Client: My target is a pyridoxamine 5'-phosphate oxidase N-terminal domain-containing protein from the Asgard group, possibly just one domain of it.

The target sequence: MKCMKIEDVIDYFKTQPLMYLATIDGDKPKVRPMTLIYHKDTCWFVSIAGRKKIKELEANSFVEFAINPQDREDMSTIRGTGKTILIDDAEIRQDLANAIPWFDGYWESAEDPRFYLYKIDLEKISVQIPVKRDIHIFDLKTGDTEIKSE

My starting nanobody: EVQLVESGGGLVEAGGSLRLSCVASGLTFSDYGMAWFRQVPGQEREFVSHISYNGRSTYYADSVKGRFTISRDNAKNAMYLQMNELKPDDTAVYYCAAAEFAPGHYYNPGAYEFWGQGTQVTVSS

What is the site like?

Consultant: It combines the target's hydrophobic Ile48, Trp102, Tyr106 and Trp107, its basic Arg51, Lys53 and Arg114, and strands carrying Leu18, Met34 and Thr35. The nanobody approaches with all three CDR loops. Numbering is sequential along each chain, with no antibody scheme. Every structure and outcome here comes from computed predictions, with nothing measured in a lab.

Client: My budget only covers variants that improve binding. Does Arg56→Leu + Ala102→Pro qualify?

Consultant: It doesn't; predicted binding goes down. In CDR2, Arg56 gives up a salt bridge to target Glu108 and a hydrogen bond to the backbone of target Asp104. In CDR3, proline loses Ala102's contact with target Met34 and backbone hydrogen bond to target Thr35. Either substitution could be responsible. The start remains the parent sequence, the best design so far.

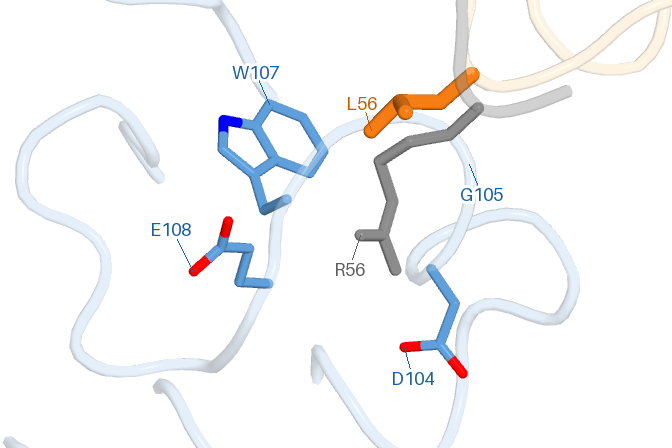
Arg56→Leu near target Asp104, Gly105 and Glu108, with the old side chain gray, the new one orange and target residues blue. Only one of the repeated predictions is pictured each time, with dashes for its possible hydrogen bonds; the discussion ignores those that don't recur across predictions.

Client: Relative to the parent sequence, would Arg56→Leu + Phe101→Tyr be expected to raise or lower binding?

Consultant: Lower it, most likely. Leu56 has no lasting hold on the target. In CDR3, Phe101 nestles among target Val46, Ile48, Trp102, Tyr106 and Trp107, whereas tyrosine reaches only Met34 and Val46. Its hydroxyl may suit that greasy patch poorly, but this step doesn't isolate it.

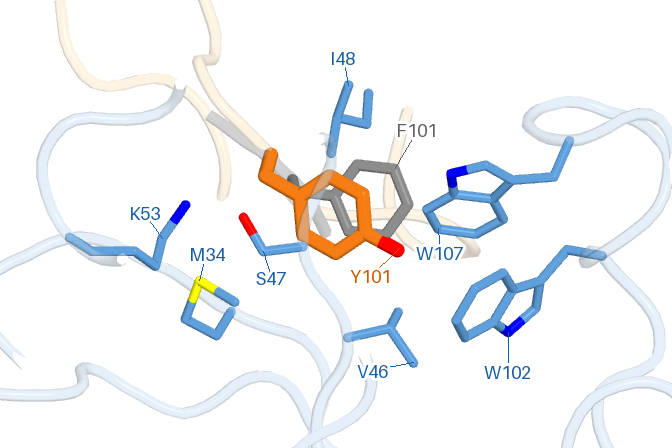
Phe101→Tyr with target Met34, Val46, Ile48, Trp102 and Trp107.

Client: Could Tyr32→Leu + His105→Leu boost affinity?

Consultant: No, it is predicted to reduce binding. CDR1's Tyr32 only grazes target Arg51, and leucine loses that. CDR3's His105 hydrogen-bonds to the target backbone at Gln16 and Leu18, which a leucine side chain cannot do, although it still rests against target Leu18 and Thr35. Those missing bonds may contribute.

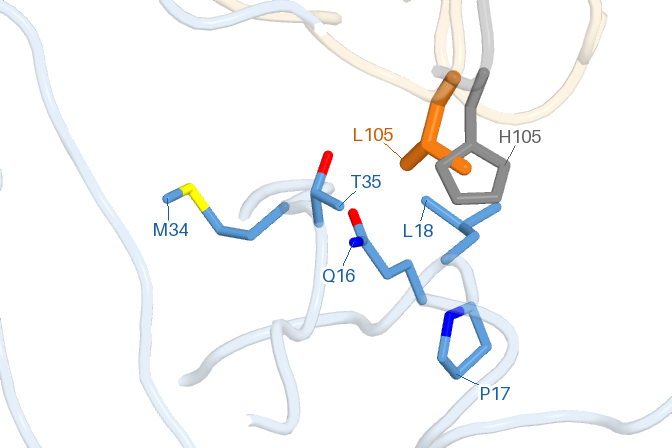
His105→Leu beside target Gln16, Pro17, Leu18 and Thr35.

Client: Does Pro103→Met earn a place in my budget?

Consultant: It doesn't; predicted binding is flat. This CDR3 methionine keeps proline's contacts with target Thr35, Trp102 and Tyr106 and adds Trp107. Losses elsewhere, including binder Glu100's backbone hydrogen bond to target Arg51, may offset the gain.

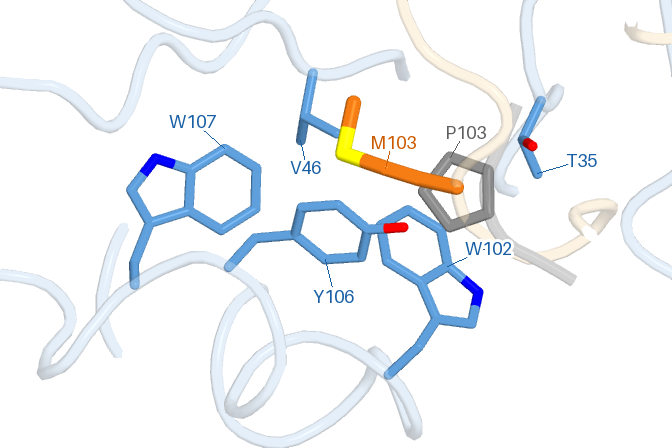
Pro103→Met among target Thr35, Trp102, Tyr106 and Trp107.

Client: Would you expect Phe101→Asp + Pro103→Met to raise or lower binding?

Consultant: Raise it, most likely, so both enter the parent sequence. Asp101 trades aromatic packing for salt bridges to target Arg51 and Lys53, while Met103 lies against target Ile48, Trp102, Tyr106 and Trp107. Since methionine alone is neutral, the gain seems to need aspartate, perhaps with methionine covering the surface that phenylalanine vacates.

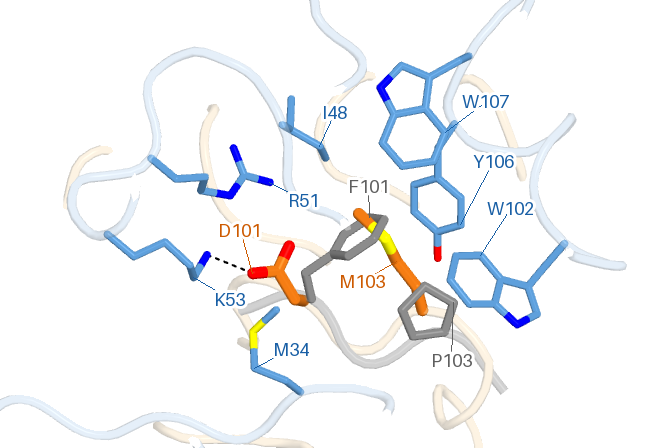
Phe101→Asp + Pro103→Met with target Ile48, Arg51, Lys53, Trp102, Tyr106 and Trp107.

Client: Could Tyr53→Asp + Asp101→Phe strengthen binding?

Consultant: No, modelled binding weakens. In CDR2, Asp53 swaps tyrosine's packing against target Ile48 and Tyr106 for a salt bridge to Arg51. Phe101 touches target Met34 and Val46 but forfeits the bridges to Arg51 and Lys53. That reversal alone might explain the drop.

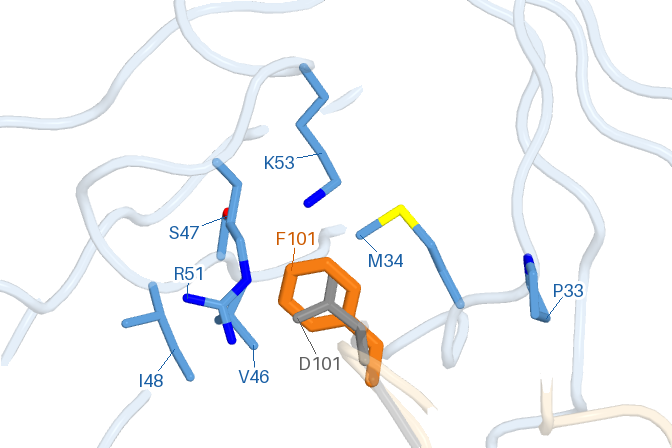
Asp101→Phe near target Met34, Val46, Arg51 and Lys53.

Client: Is Arg56→Met + His105→Lys an improvement worth funding?

Consultant: It isn't; computed binding holds level. Met56 loses the salt bridge to target Glu108. Lys105 retains histidine's packing and its bond to the target's Gln16 backbone, though not the bond to Leu18. Arg56 therefore looks dispensable, unless lysine is compensating.

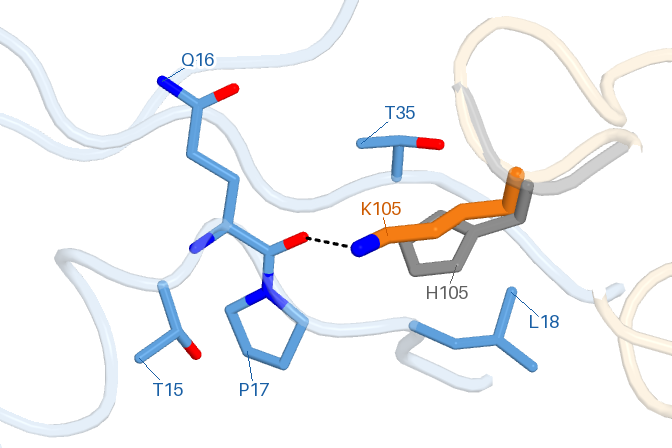
His105→Lys beside target Gln16, Pro17, Leu18 and Thr35.

Client: Should Asp31→Trp move binding up or down?

Consultant: Neither, by prediction. This CDR1 residue keeps its backbone hydrogen bond to target Arg51, while its salt bridge there gives way to packing along target Gly50, Arg51 and Lys52. That appears to be an even trade.

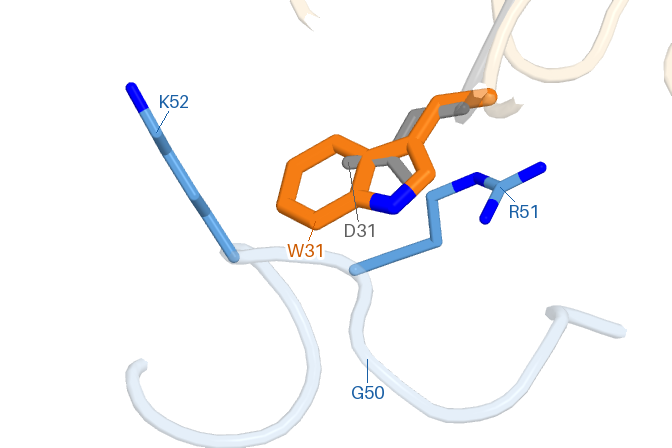
Asp31→Trp against target Gly50, Arg51 and Lys52.

Client: Could Phe29→Asp boost affinity?

Consultant: Yes, it is predicted to, and it joins the parent sequence. Phe29 in CDR1 makes no consistent target contact, whereas aspartate forms a salt bridge with target Arg51. Binder His50 and Asn54 also gain hydrogen bonds, to target Tyr106 and the Asp104 backbone respectively, though Met103 loses its bond to target Thr35. Both charge pairing and this rearrangement may help.

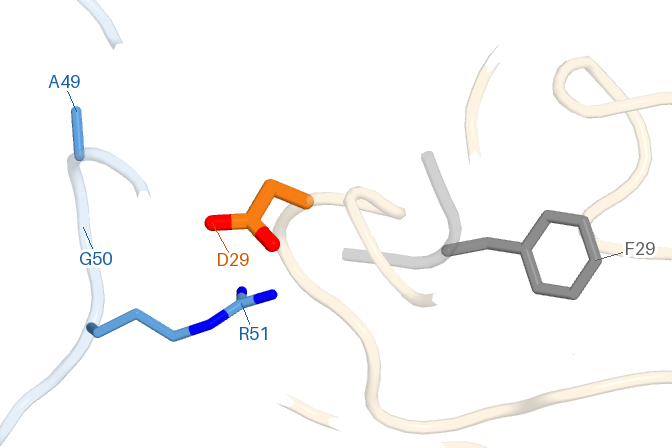
Phe29→Asp near target Ala49, Gly50 and Arg51, with the old binder laid onto the new pose.

Client: Does Thr28→Glu qualify for my budget?

Consultant: It doesn't; expected binding is flat. Neither side chain at this CDR1 position steadily engages the target, which suggests that extra negative charge needs a partner within reach.

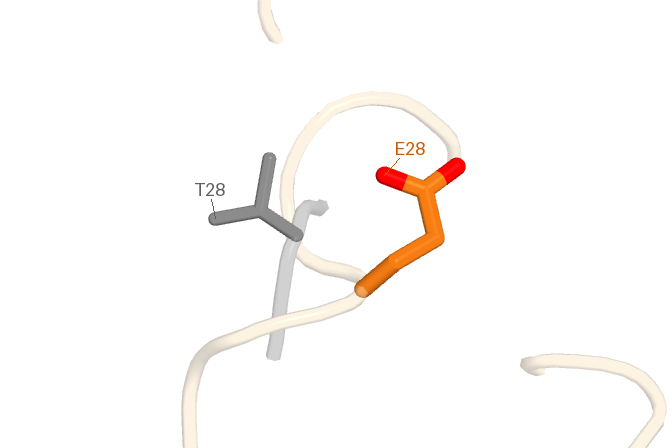
Thr28→Glu, with the old binder laid onto the new pose and no target residue close enough to draw.

Client: Against the parent sequence, would Tyr32→Gly + Ser52→Gly raise or lower binding?

Consultant: Lower it, the predictions say. Position 32 only skims the target either way, but CDR2's Ser52 loses its hydrogen bond to the target's Gly105 backbone and its snug fit against Gly105 and Tyr106. Binder Asp31 also loses its salt bridge to target Arg114. The glycines may loosen both loops; their effects can't be separated.

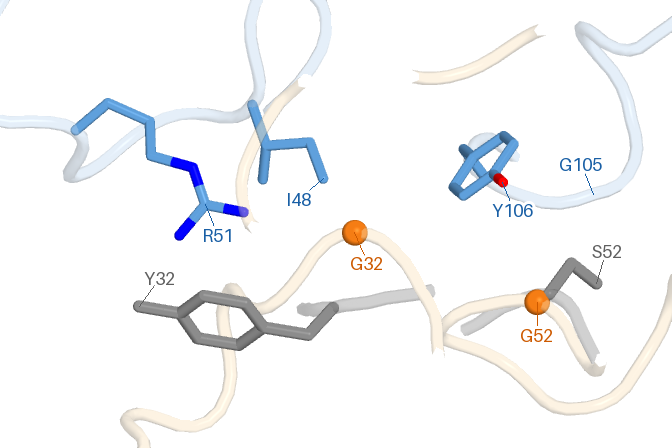
Tyr32→Gly + Ser52→Gly with target Ile48, Arg51, Gly105 and Tyr106.

Client: Might Ala111→Lys tighten binding?

Consultant: No, predicted binding falls sharply. Ala111 in CDR3 just brushes target Leu18 and Pro33; lysine presses against both and hydrogen-bonds to the Pro33 backbone. However, binder Ala102 loses its packing against target Pro33 and Met34, and binder His50 its bond to target Tyr106. The long, charged side chain may displace better contacts than it makes.

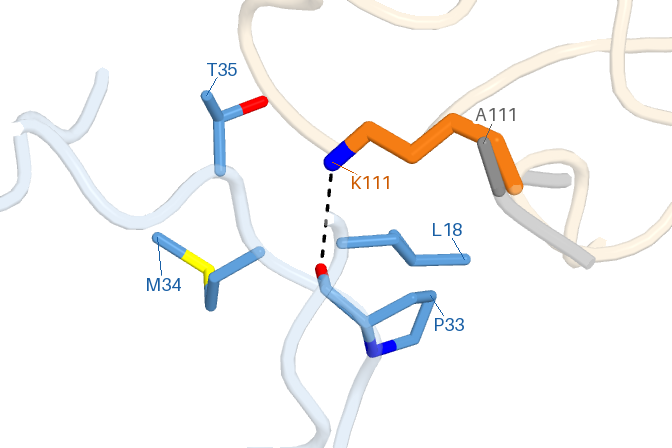
Ala111→Lys beside target Leu18, Pro33 and Met34.

Client: Should I spend on Asp31→Asn?

Consultant: No; modelled binding is unchanged. Asparagine preserves the contact with target Ile48 and the backbone bond to Arg51, and replaces the salt bridge to target Arg114 with a hydrogen bond. As with tryptophan, the charge seems optional.

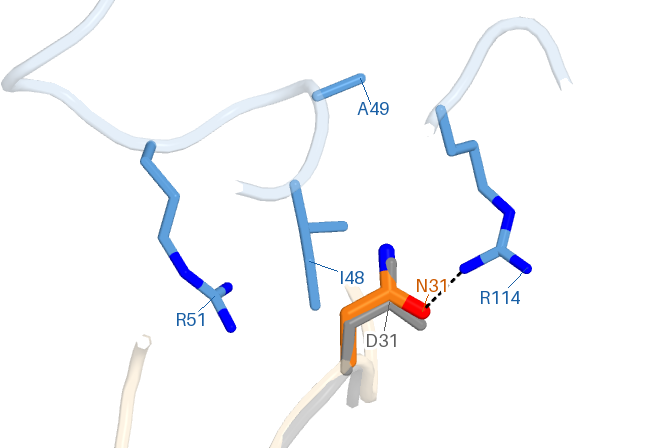
Asp31→Asn with target Ile48, Arg51 and Arg114.

Client: Which way would Asp101→Gln be expected to shift binding?

Consultant: Neither way, most likely. Glutamine gives up the salt bridges and a hydrogen bond to target Ser47, but hydrogen-bonds to target Lys53 and leans on Arg32 and Arg51. In this parent sequence, a neutral polar side chain apparently suffices.

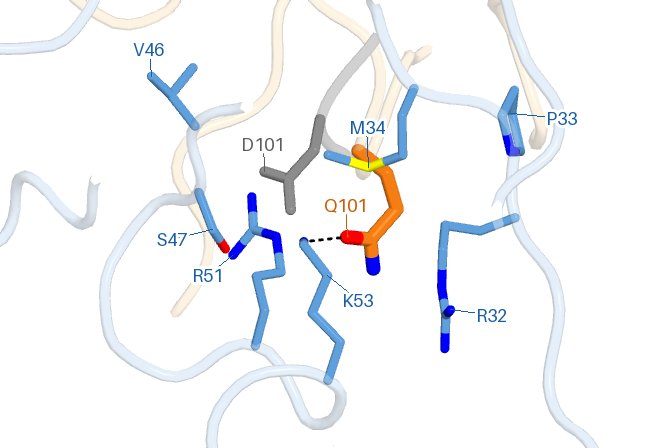
Asp101→Gln among target Arg32, Ser47, Arg51 and Lys53.

Client: Could Ser52→Asp boost affinity?

Consultant: No, computed binding declines. Aspartate still touches target Tyr106 but loses the hydrogen bond to the Gly105 backbone, and binder His50 loses its bond too. Serine's small hydroxyl probably fits where a larger, charged group that cannot donate a hydrogen bond does not.

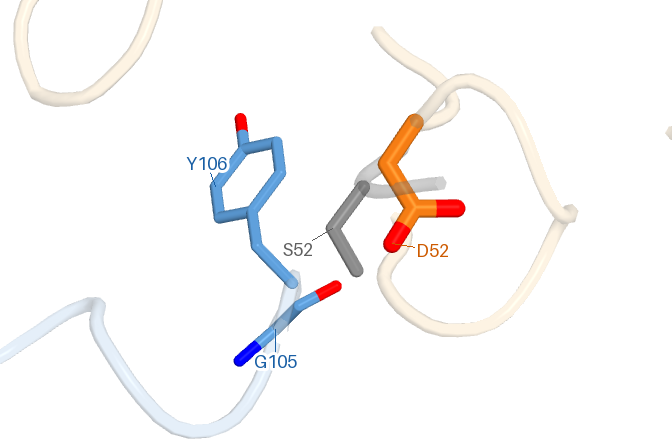
Ser52→Asp against target Gly105 and Tyr106.

Client: Does Tyr53→Arg make the cut?

Consultant: It doesn't; predicted binding stays flat. Arginine keeps the backbone pairing with target Gly105 and the packing against Tyr106, adding a hydrogen bond to the latter's backbone. It also brings positive charge near target Arg114, which may cancel the benefit.

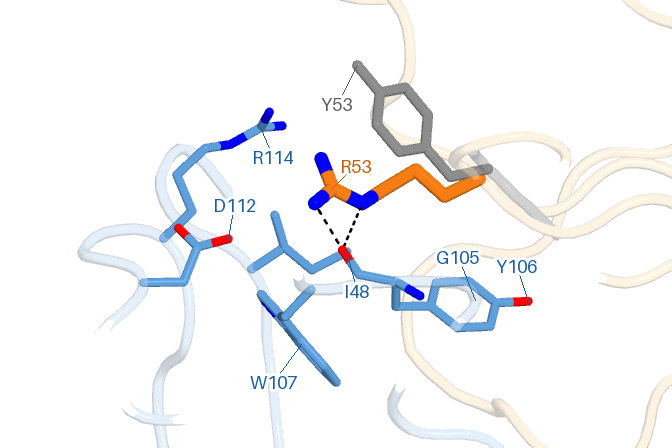
Tyr53→Arg near target Gly105, Tyr106 and Arg114.

Client: Would His105→Asn be expected to raise or lower binding?

Consultant: Raise it, most likely, and it is carried forward. Asparagine keeps the hydrogen bond to the target's Gln16 backbone, drops the one to Leu18, and bonds to target Thr35 through both side chain and backbone. The compact amide seems a better match for this strand.

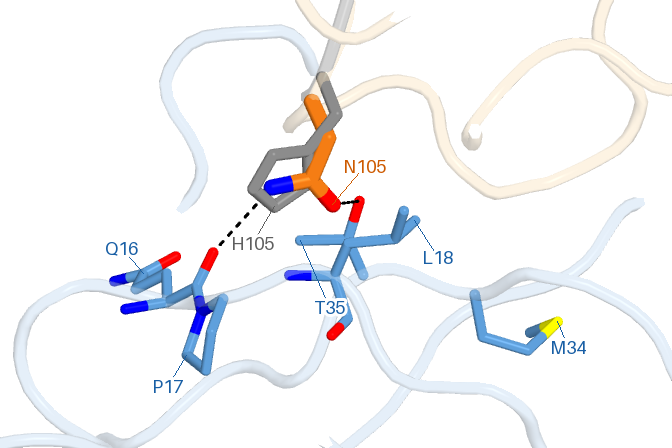
His105→Asn beside target Gln16, Leu18 and Thr35.

Client: Could Tyr59→Phe strengthen binding?

Consultant: No, it is predicted to stay level. Tyr59 in CDR2 makes only glancing contact with target Pro101 and Trp102, and phenylalanine makes none that lasts, so the hydroxyl appears to contribute little.

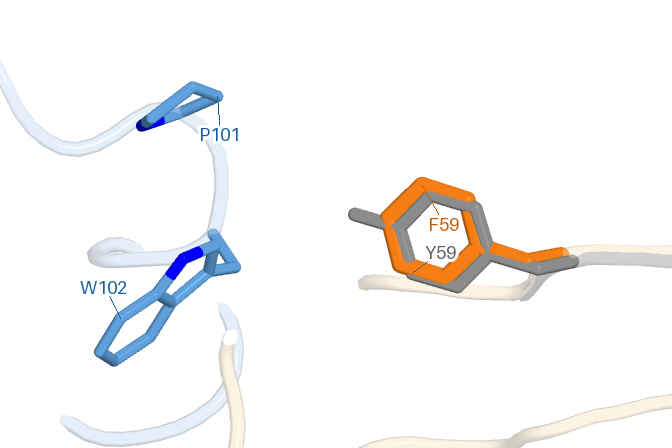
Tyr59→Phe near target Pro101 and Trp102.

Client: Which design comes out best overall?

Consultant: The one carrying Phe29→Asp + Phe101→Asp + Pro103→Met + His105→Asn. It is predicted to bind far better than the start, with a confidently modelled interface.

Its sequence: EVQLVESGGGLVEAGGSLRLSCVASGLTDSDYGMAWFRQVPGQEREFVSHISYNGRSTYYADSVKGRFTISRDNAKNAMYLQMNELKPDDTAVYYCAAAEDAMGNYYNPGAYEFWGQGTQVTVSS

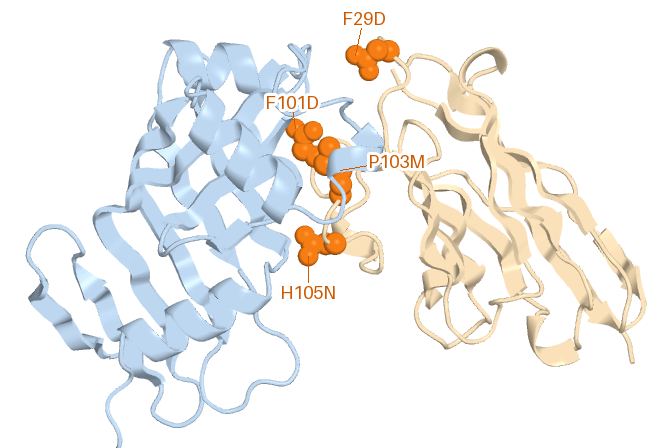
The whole final complex, with the target pale blue, the binder pale orange and side chains that differ from the start as orange spheres.

Client: So what does this target want from a binder?

Consultant: The predictions favor acidic or polar groups facing the target's Arg51 and Lys53, supplied by binder Asp31, Glu100 and Asp101. Glutamine serves equally at 101, and position 31 tolerates asparagine or tryptophan. Binder Asp29 is favored too, although its salt bridge is not among the final model's main contacts.

Further along CDR3, they favor hydrophobic Met103 against the target's aromatic patch, paired with a polar residue at 101, and a compact hydrogen-bonding Asn105 beside target Thr35. In CDR2, they favor the small hydroxyl of Ser52, which joins His50, Tyr53 and Asn54 in holding the target's Gly105 and Tyr106.

They argue against aspartate at binder position 52 and, most strongly, lysine in place of the small Ala111. Leucine at 56 or 105, proline at 102, glycine at 32 or 52 and an aromatic ring at 101 are also suspect, though that evidence comes from paired substitutions.